Scientist: The surface this minibinder covers on its target, a bacterial GFA family protein, is a patch of largely hydrophobic strands bordered by loops and charged side chains.

The target: MATFQEIKGSCFCGANQFAITEPAVDTHHCHCSICRRLQGAAFVTLSIFPKSGFGWTKGGDLQRFSSSDQVHRNRCKNCGSPLTINLDALPDLVAISRACIDPAADTGHPDETLRHAFWPDRVPWLELNDNVRKAAGFDK

The starting binder: QSMKEIAEEMIDNMYPEDIDLVLNFMKIQAELYREKGGEAAEALEEIEEFIVEFEEVYEETYDEVMEMKRERDRRNYYNQ

In silico complex, binder last:
Amino acid sequence: MATFQEIKGSCFCGANQFAITEPAVDTHHCHCSICRRLQGAAFVTLSIFPKSGFGWTKGGDLQRFSSSDQVHRNRCKNCGSPLTINLDALPDLVAISRACIDPAADTGHPDETLRHAFWPDRVPWLELNDNVRKAAGFDK
Amino acid sequence: QSMKEIAEEMIDNMYPEDIDLVLNFMKIQAELYREKGGEAAEALEEIEEFIVEFEEVYEETYDEVMEMKRERDRRNYYNQ
């Protein structure tokens, strides 16, 4: 019986820290305009976890921006690090900014989930030549 | 309130990026129910039925939703 090694994450300033005890169900590089503009990045890597395997170990009081009634995007109130995305309709899942998880950690996501999502929305001023598949939408 | 009406309310005033995120989180949840089997069978049937309705509403409103995205970009970059 294989066990998932607990992994940890934090905002930049350390006011918000968390632990993850179940493997990710999905990891992808998101090129959509909302992600790019809200995080000030050419794309963002998100890992989606069961909420039952996610817990704050410090803090957890975040600044929320709701891009819609359903989608809530949370960042550290002190340093602005983007941390989680929650959907009201799907309370048992949480998307976490991969950049705030220990870079050495293995999130355990199935290999086939890794892709560049919303590839047509990517910025023209960054050229990517990796071998990771490119999807027109979220997954295809 | 019908599944169609619920989907319409969810999609109302949503940008396509968020609609796609909601849709695909539902698909991820459905796969988790499918893997669990047995005791999750009713939940799987219900969410799969809702996914169908949600996709249908999105298709019916697609042009309007994409125009909202284009209007946002015009406003933010060109018609300030």

Colleague: All structures and changes in binding here are computed, not measured.

Scientist: Take F25M/L32F, in binder helix 2. Phe25 rests against target Ile48, Leu87, Leu90 and Leu93, and Leu32 against target Val25.

Colleague: Predicted affinity falls sharply. Met25 misses target Leu93, and Phe32 shifts to target Pro50 and Asp92. The patch may need the ring at 25, though either substitution could be responsible.

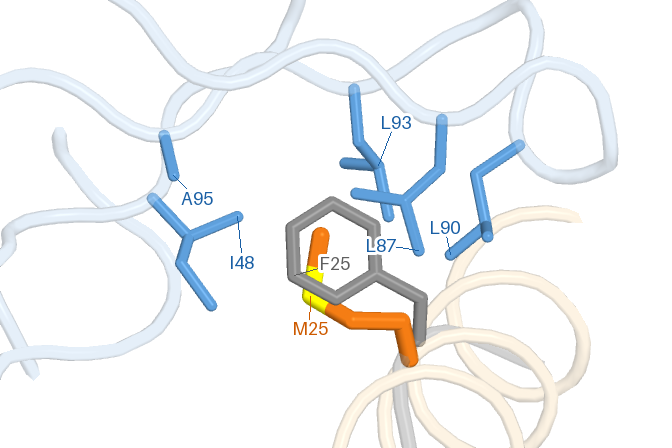
F25M near target Ile48, Leu87 and Leu93, with the old side chain gray, the new orange and target residues blue. Each close-up shows one of several predicted models, with close polar atoms joined by dashes; the text follows the consensus of the predictions, so the two can differ.

Scientist: What about L21N/N24H? Leu21 touches target Val71 and Leu87, and Asn24 target Phe138.

Colleague: The calculation strongly disfavors it. His24 hydrogen-bonds to target Asp26, but Asn21 trades both partners for Phe138. An amide probably suits that greasy site poorly.

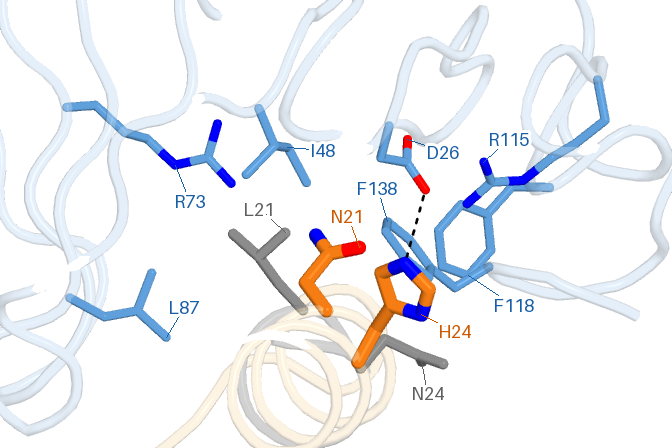
L21N/N24H near target Asp26, Leu87 and Phe138.

Scientist: M10R/F25Y/L32V revisits Phe25 and Leu32, plus Met10, which touches target Gln70.

Colleague: Predicted affinity falls steeply. Arg10 and Tyr25 keep the same partners, while Val32 hardly reaches target Val25. Burying a hydroxyl or loosening that edge could be costly.

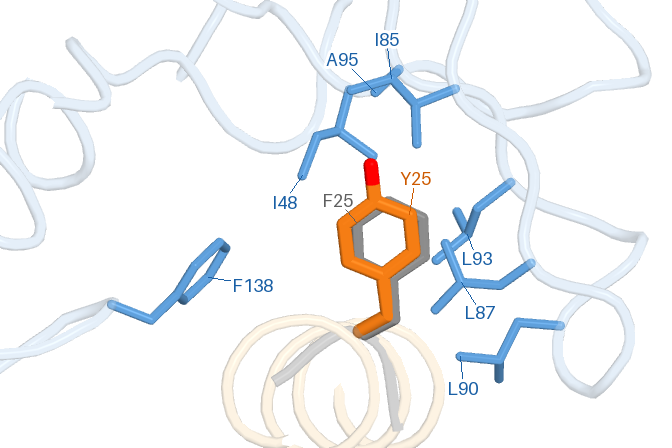
F25Y among target Ile48, Leu87, Leu90 and Leu93.

Scientist: And Q29M/D73E? Gln29 lies against target Leu90, and Asp73, in helix 3, pairs with target Arg37.

Colleague: It is heavily disfavored by the calculation. Met29 adds target Asp92 and Leu93, and Glu73 keeps the salt bridge, so local contacts don't explain it. Elsewhere, binder Met10 and Met14 leave target Gln70.

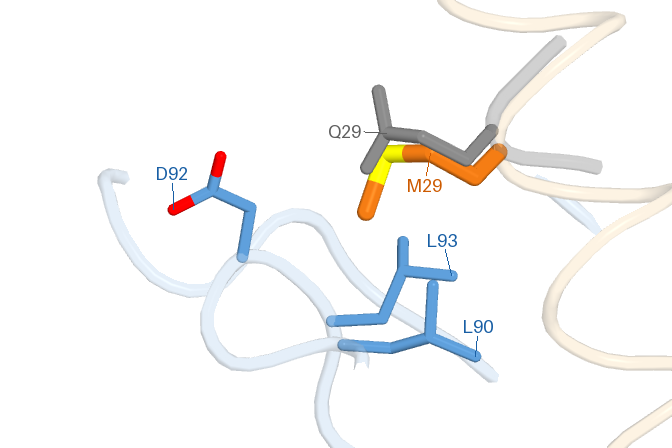
Q29M beside target Leu90, Asp92 and Leu93.

Scientist: L21M/E31R changes Leu21, against target Val71 and Leu87, and Glu31, which has no lasting partner.

Colleague: Predicted affinity rises, making this the baseline. Met21 reaches target Ile85, Leu87 and Phe138, and Arg31 hydrogen-bonds to the backbone of target Val25. Flexible hydrophobic packing, the new bond or both may help.

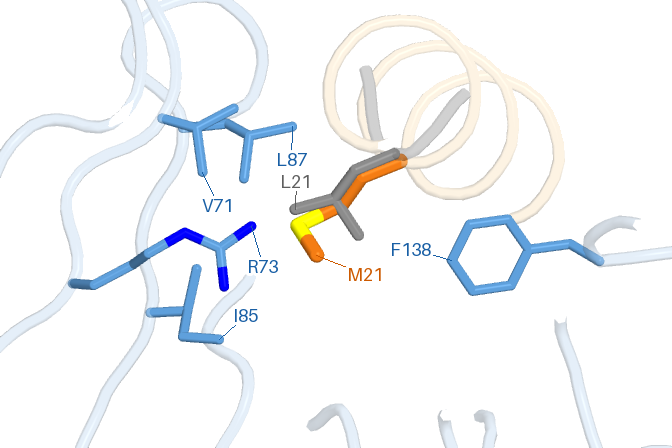
L21M near target Ile85, Leu87 and Phe138.

Scientist: From there, L32R/Y77D? Leu32 touches target Val25, and Tyr77 hydrogen-bonds to target Arg37.

Colleague: Predicted affinity is about level, so the baseline stays. Arg32 adds target Pro50 and Leu93 while Asp77 disengages, perhaps offsetting each other.

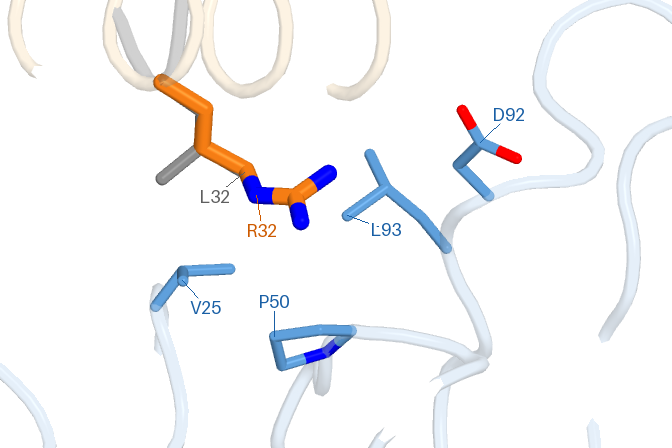
L32R near target Val25, Pro50 and Leu93.

Scientist: F25E/N76S alters Phe25, on the hydrophobic patch, and Asn76, against target Arg37.

Colleague: The calculation disfavors it. Ser76 hydrogen-bonds to that arginine, but Glu25 puts a charge against target Ile48, Leu87 and Leu90, where shedding water is probably expensive.

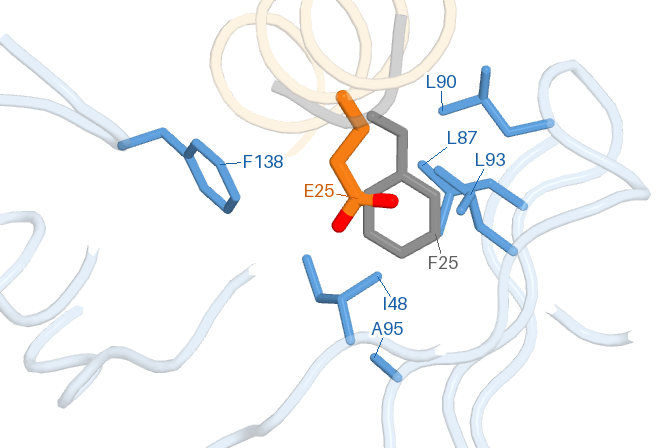
F25E among target Ile48, Leu87 and Leu90.

Scientist: How about M10L/M14E/D18K? Met10 touches target Gln70, and Met14, in a loop, target Ser68. Asp18 hydrogen-bonds to target Ser67 and Ser68 and pairs with Arg73.

Colleague: There is a large fall in predicted affinity. Leu10 only grazes its partner, and although Glu14 bonds to target Ser68, Lys18 loses the aspartate's network. Repulsion from target Arg73 plausibly contributes.

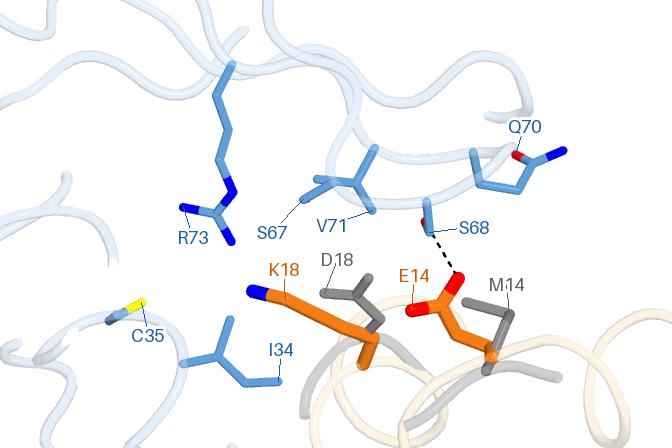
M14E/D18K near target Ser67, Ser68 and Arg73.

Scientist: And D20E/N24L/M26A? Asp20 touches target Phe118 and Phe138, Asn24 bonds to target Arg115 and touches Phe138, and Met26 meets target Leu90.

Colleague: The calculation favors this variant, which becomes the baseline. Glu20 keeps both rings, Leu24 trades the hydrogen bond for packing against target Ile48, and Ala26 nearly loses contact. Leucine may extend the hydrophobic face, but its effect isn't isolated.

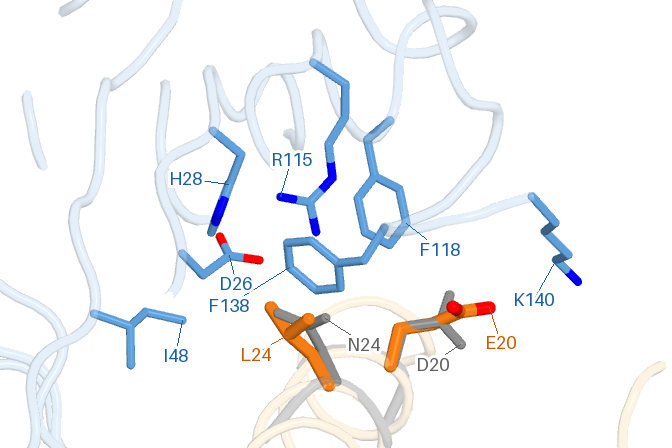
D20E/N24L near target Ile48, Phe118 and Phe138.

Scientist: D18L/I28T/K69Y replaces Asp18 in its polar network; Ile28, against target Val25, Asp26, Ile48 and Leu93; and Lys69, paired with target Asp121.

Colleague: Predicted affinity falls a long way. Leu18 makes only packing contacts, Thr28 retains just target Val25 and Leu93, and Tyr69 skims its partner. Losing both salt bridges probably matters.

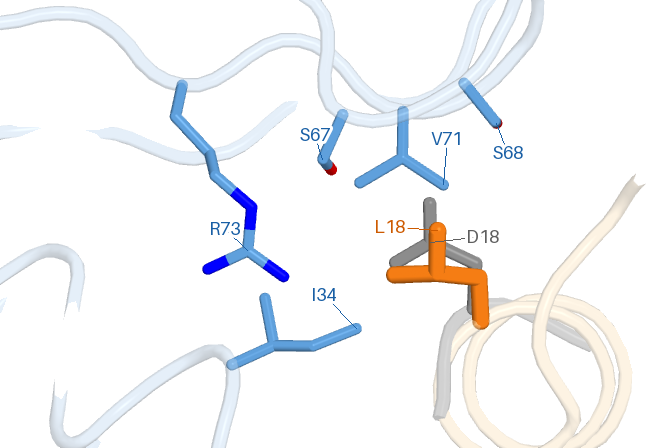
D18L near target Ile34, Ser67 and Arg73.

Scientist: What of M21I/Q29N/R72L? Met21 contacts target Ile85, Leu87 and Phe138, Gln29 meets target Leu90, and Arg72 sits near target Arg37.

Colleague: It is disfavored by the calculation. Leu72 removes a like-charge pairing, but Asn29 moves to target Leu93, and Ile21 exchanges target Ile85 and Leu87 for Val71. Branching near the backbone may fit poorly there.

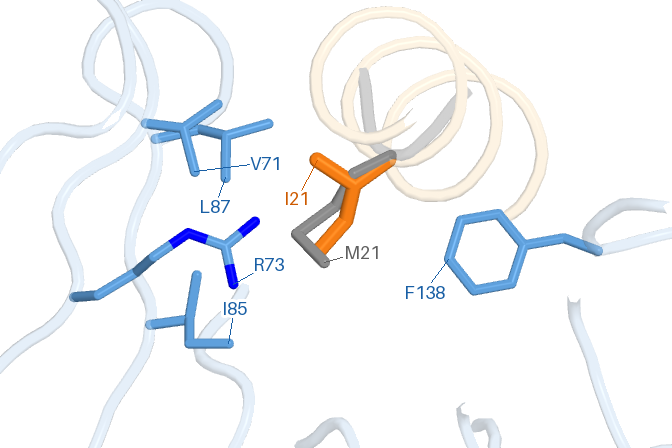
M21I near target Val71, Ile85 and Phe138.

Scientist: E20W/V22Q/R31M changes Glu20, on the target's two phenylalanines; Val22, on target Leu87; and Arg31, bonded to target Val25.

Colleague: Predicted affinity falls markedly. Trp20 and Gln22 keep the same neighbors, while Met31 loses the backbone bond. That loss, bulk at 20 or polarity at 22 could each contribute.

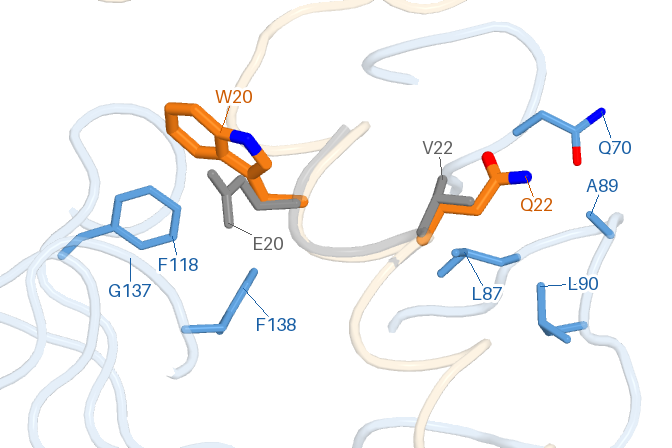
E20W/V22Q near target Leu87, Phe118 and Phe138.

Scientist: M21S/V22T/R72Y alters Met21 and Val22, both touching target Leu87, and Arg72, near target Arg37.

Colleague: Here predicted affinity falls. Thr22 holds its contact, but Ser21 and Tyr72 scarcely reach the target. Serine is probably too small and polar to replace methionine.

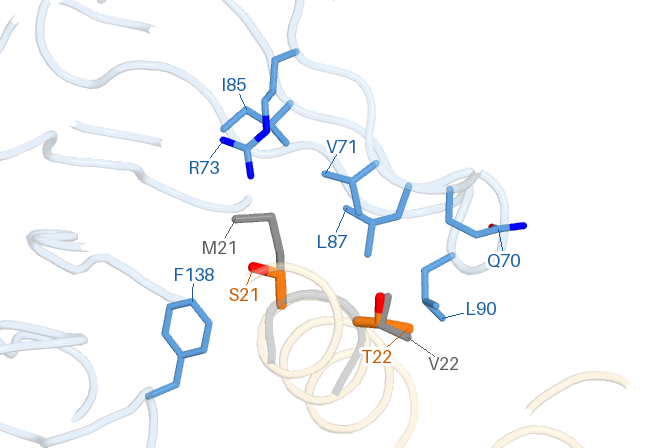
M21S/V22T near target Ile85, Leu87 and Phe138.

Scientist: And E17N/M21V/L24Y? Glu17 touches target Cys32, Ile34 and Phe118, Met21 occupies its hydrophobic site, and Leu24 meets target Ile48 and Phe138.

Colleague: The calculation disfavors it by a wide margin. Asn17 loses target Ile34, Val21 keeps only target Phe138, and Tyr24 leaves target Ile48 and bonds to Asp26. That bond seemingly cannot repay the lost packing.

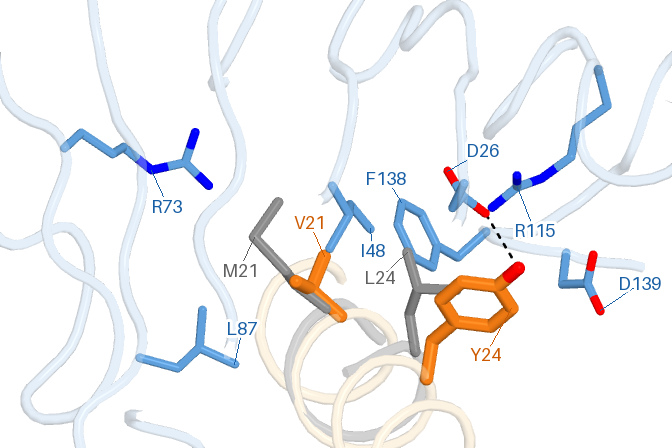
M21V/L24Y near target Asp26, Ile48 and Phe138.

Scientist: M21L/A43E/K69R changes that same methionine; Ala43, without a steady partner; and Lys69, paired with target Asp121.

Colleague: Predicted affinity is essentially unchanged, and the baseline stands. Leu21 keeps target Leu87 and Phe138, Glu43 stays unengaged, and Arg69 preserves the salt bridge. Leucine appears adequate here, which cautions against crediting methionine alone for the earlier gain.

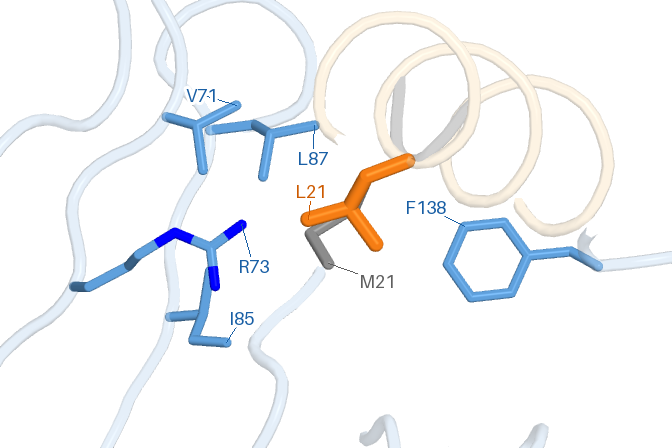
M21L near target Ile85, Leu87 and Phe138.

Scientist: What about M14Y/D18N? Met14 touches target Ser68 and Gln70, and Asp18 engages target Ser67, Ser68 and Arg73.

Colleague: Predicted affinity falls greatly. Tyr14 loses contact, and Asn18 bonds to target Ser67 but no longer to Ser68 or Arg73. The charge likely matters, though the loop substitution may share the blame.

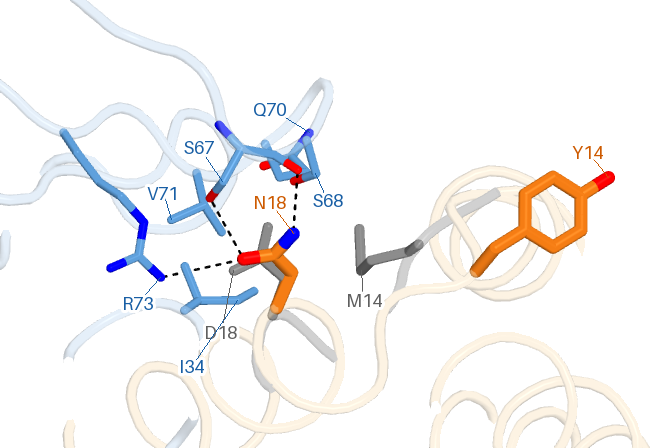
M14Y/D18N near target Ser67, Ser68 and Arg73.

Scientist: Which design comes out best?

Colleague: The one carrying D20E/L21M/N24L/M26A/E31R, with a confidently modelled interface and predicted affinity far above the start.

Its sequence: QSMKEIAEEMIDNMYPEDIEMVLLFAKIQARLYREKGGEAAEALEEIEEFIVEFEEVYEETYDEVMEMKRERDRRNYYNQ

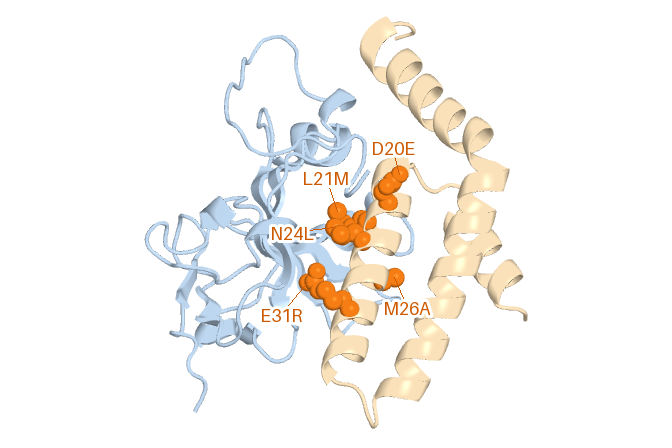
The final complex, with the target pale blue, the binder pale orange and substituted side chains as orange spheres.

Scientist: So what does this target want?

Colleague: The predictions favor a hydrophobic face on binder helix 2: methionine or leucine at 21, Val22, Leu24, Phe25 and Ile28, covering target Ile48, Leu87, Leu93 and Phe138. Around it, they favor binder Asp18 facing target Ser67, Ser68 and Arg73, binder Glu20 against the target's phenylalanines, and binder Arg31 reaching the backbone of target Val25. Lysine or arginine at 69 can pair with target Asp121.

They argue against removing the charge at 18, replacing Phe25, or putting polar or beta-branched residues at 21. Because substitutions always came in groups, each preference remains an inference.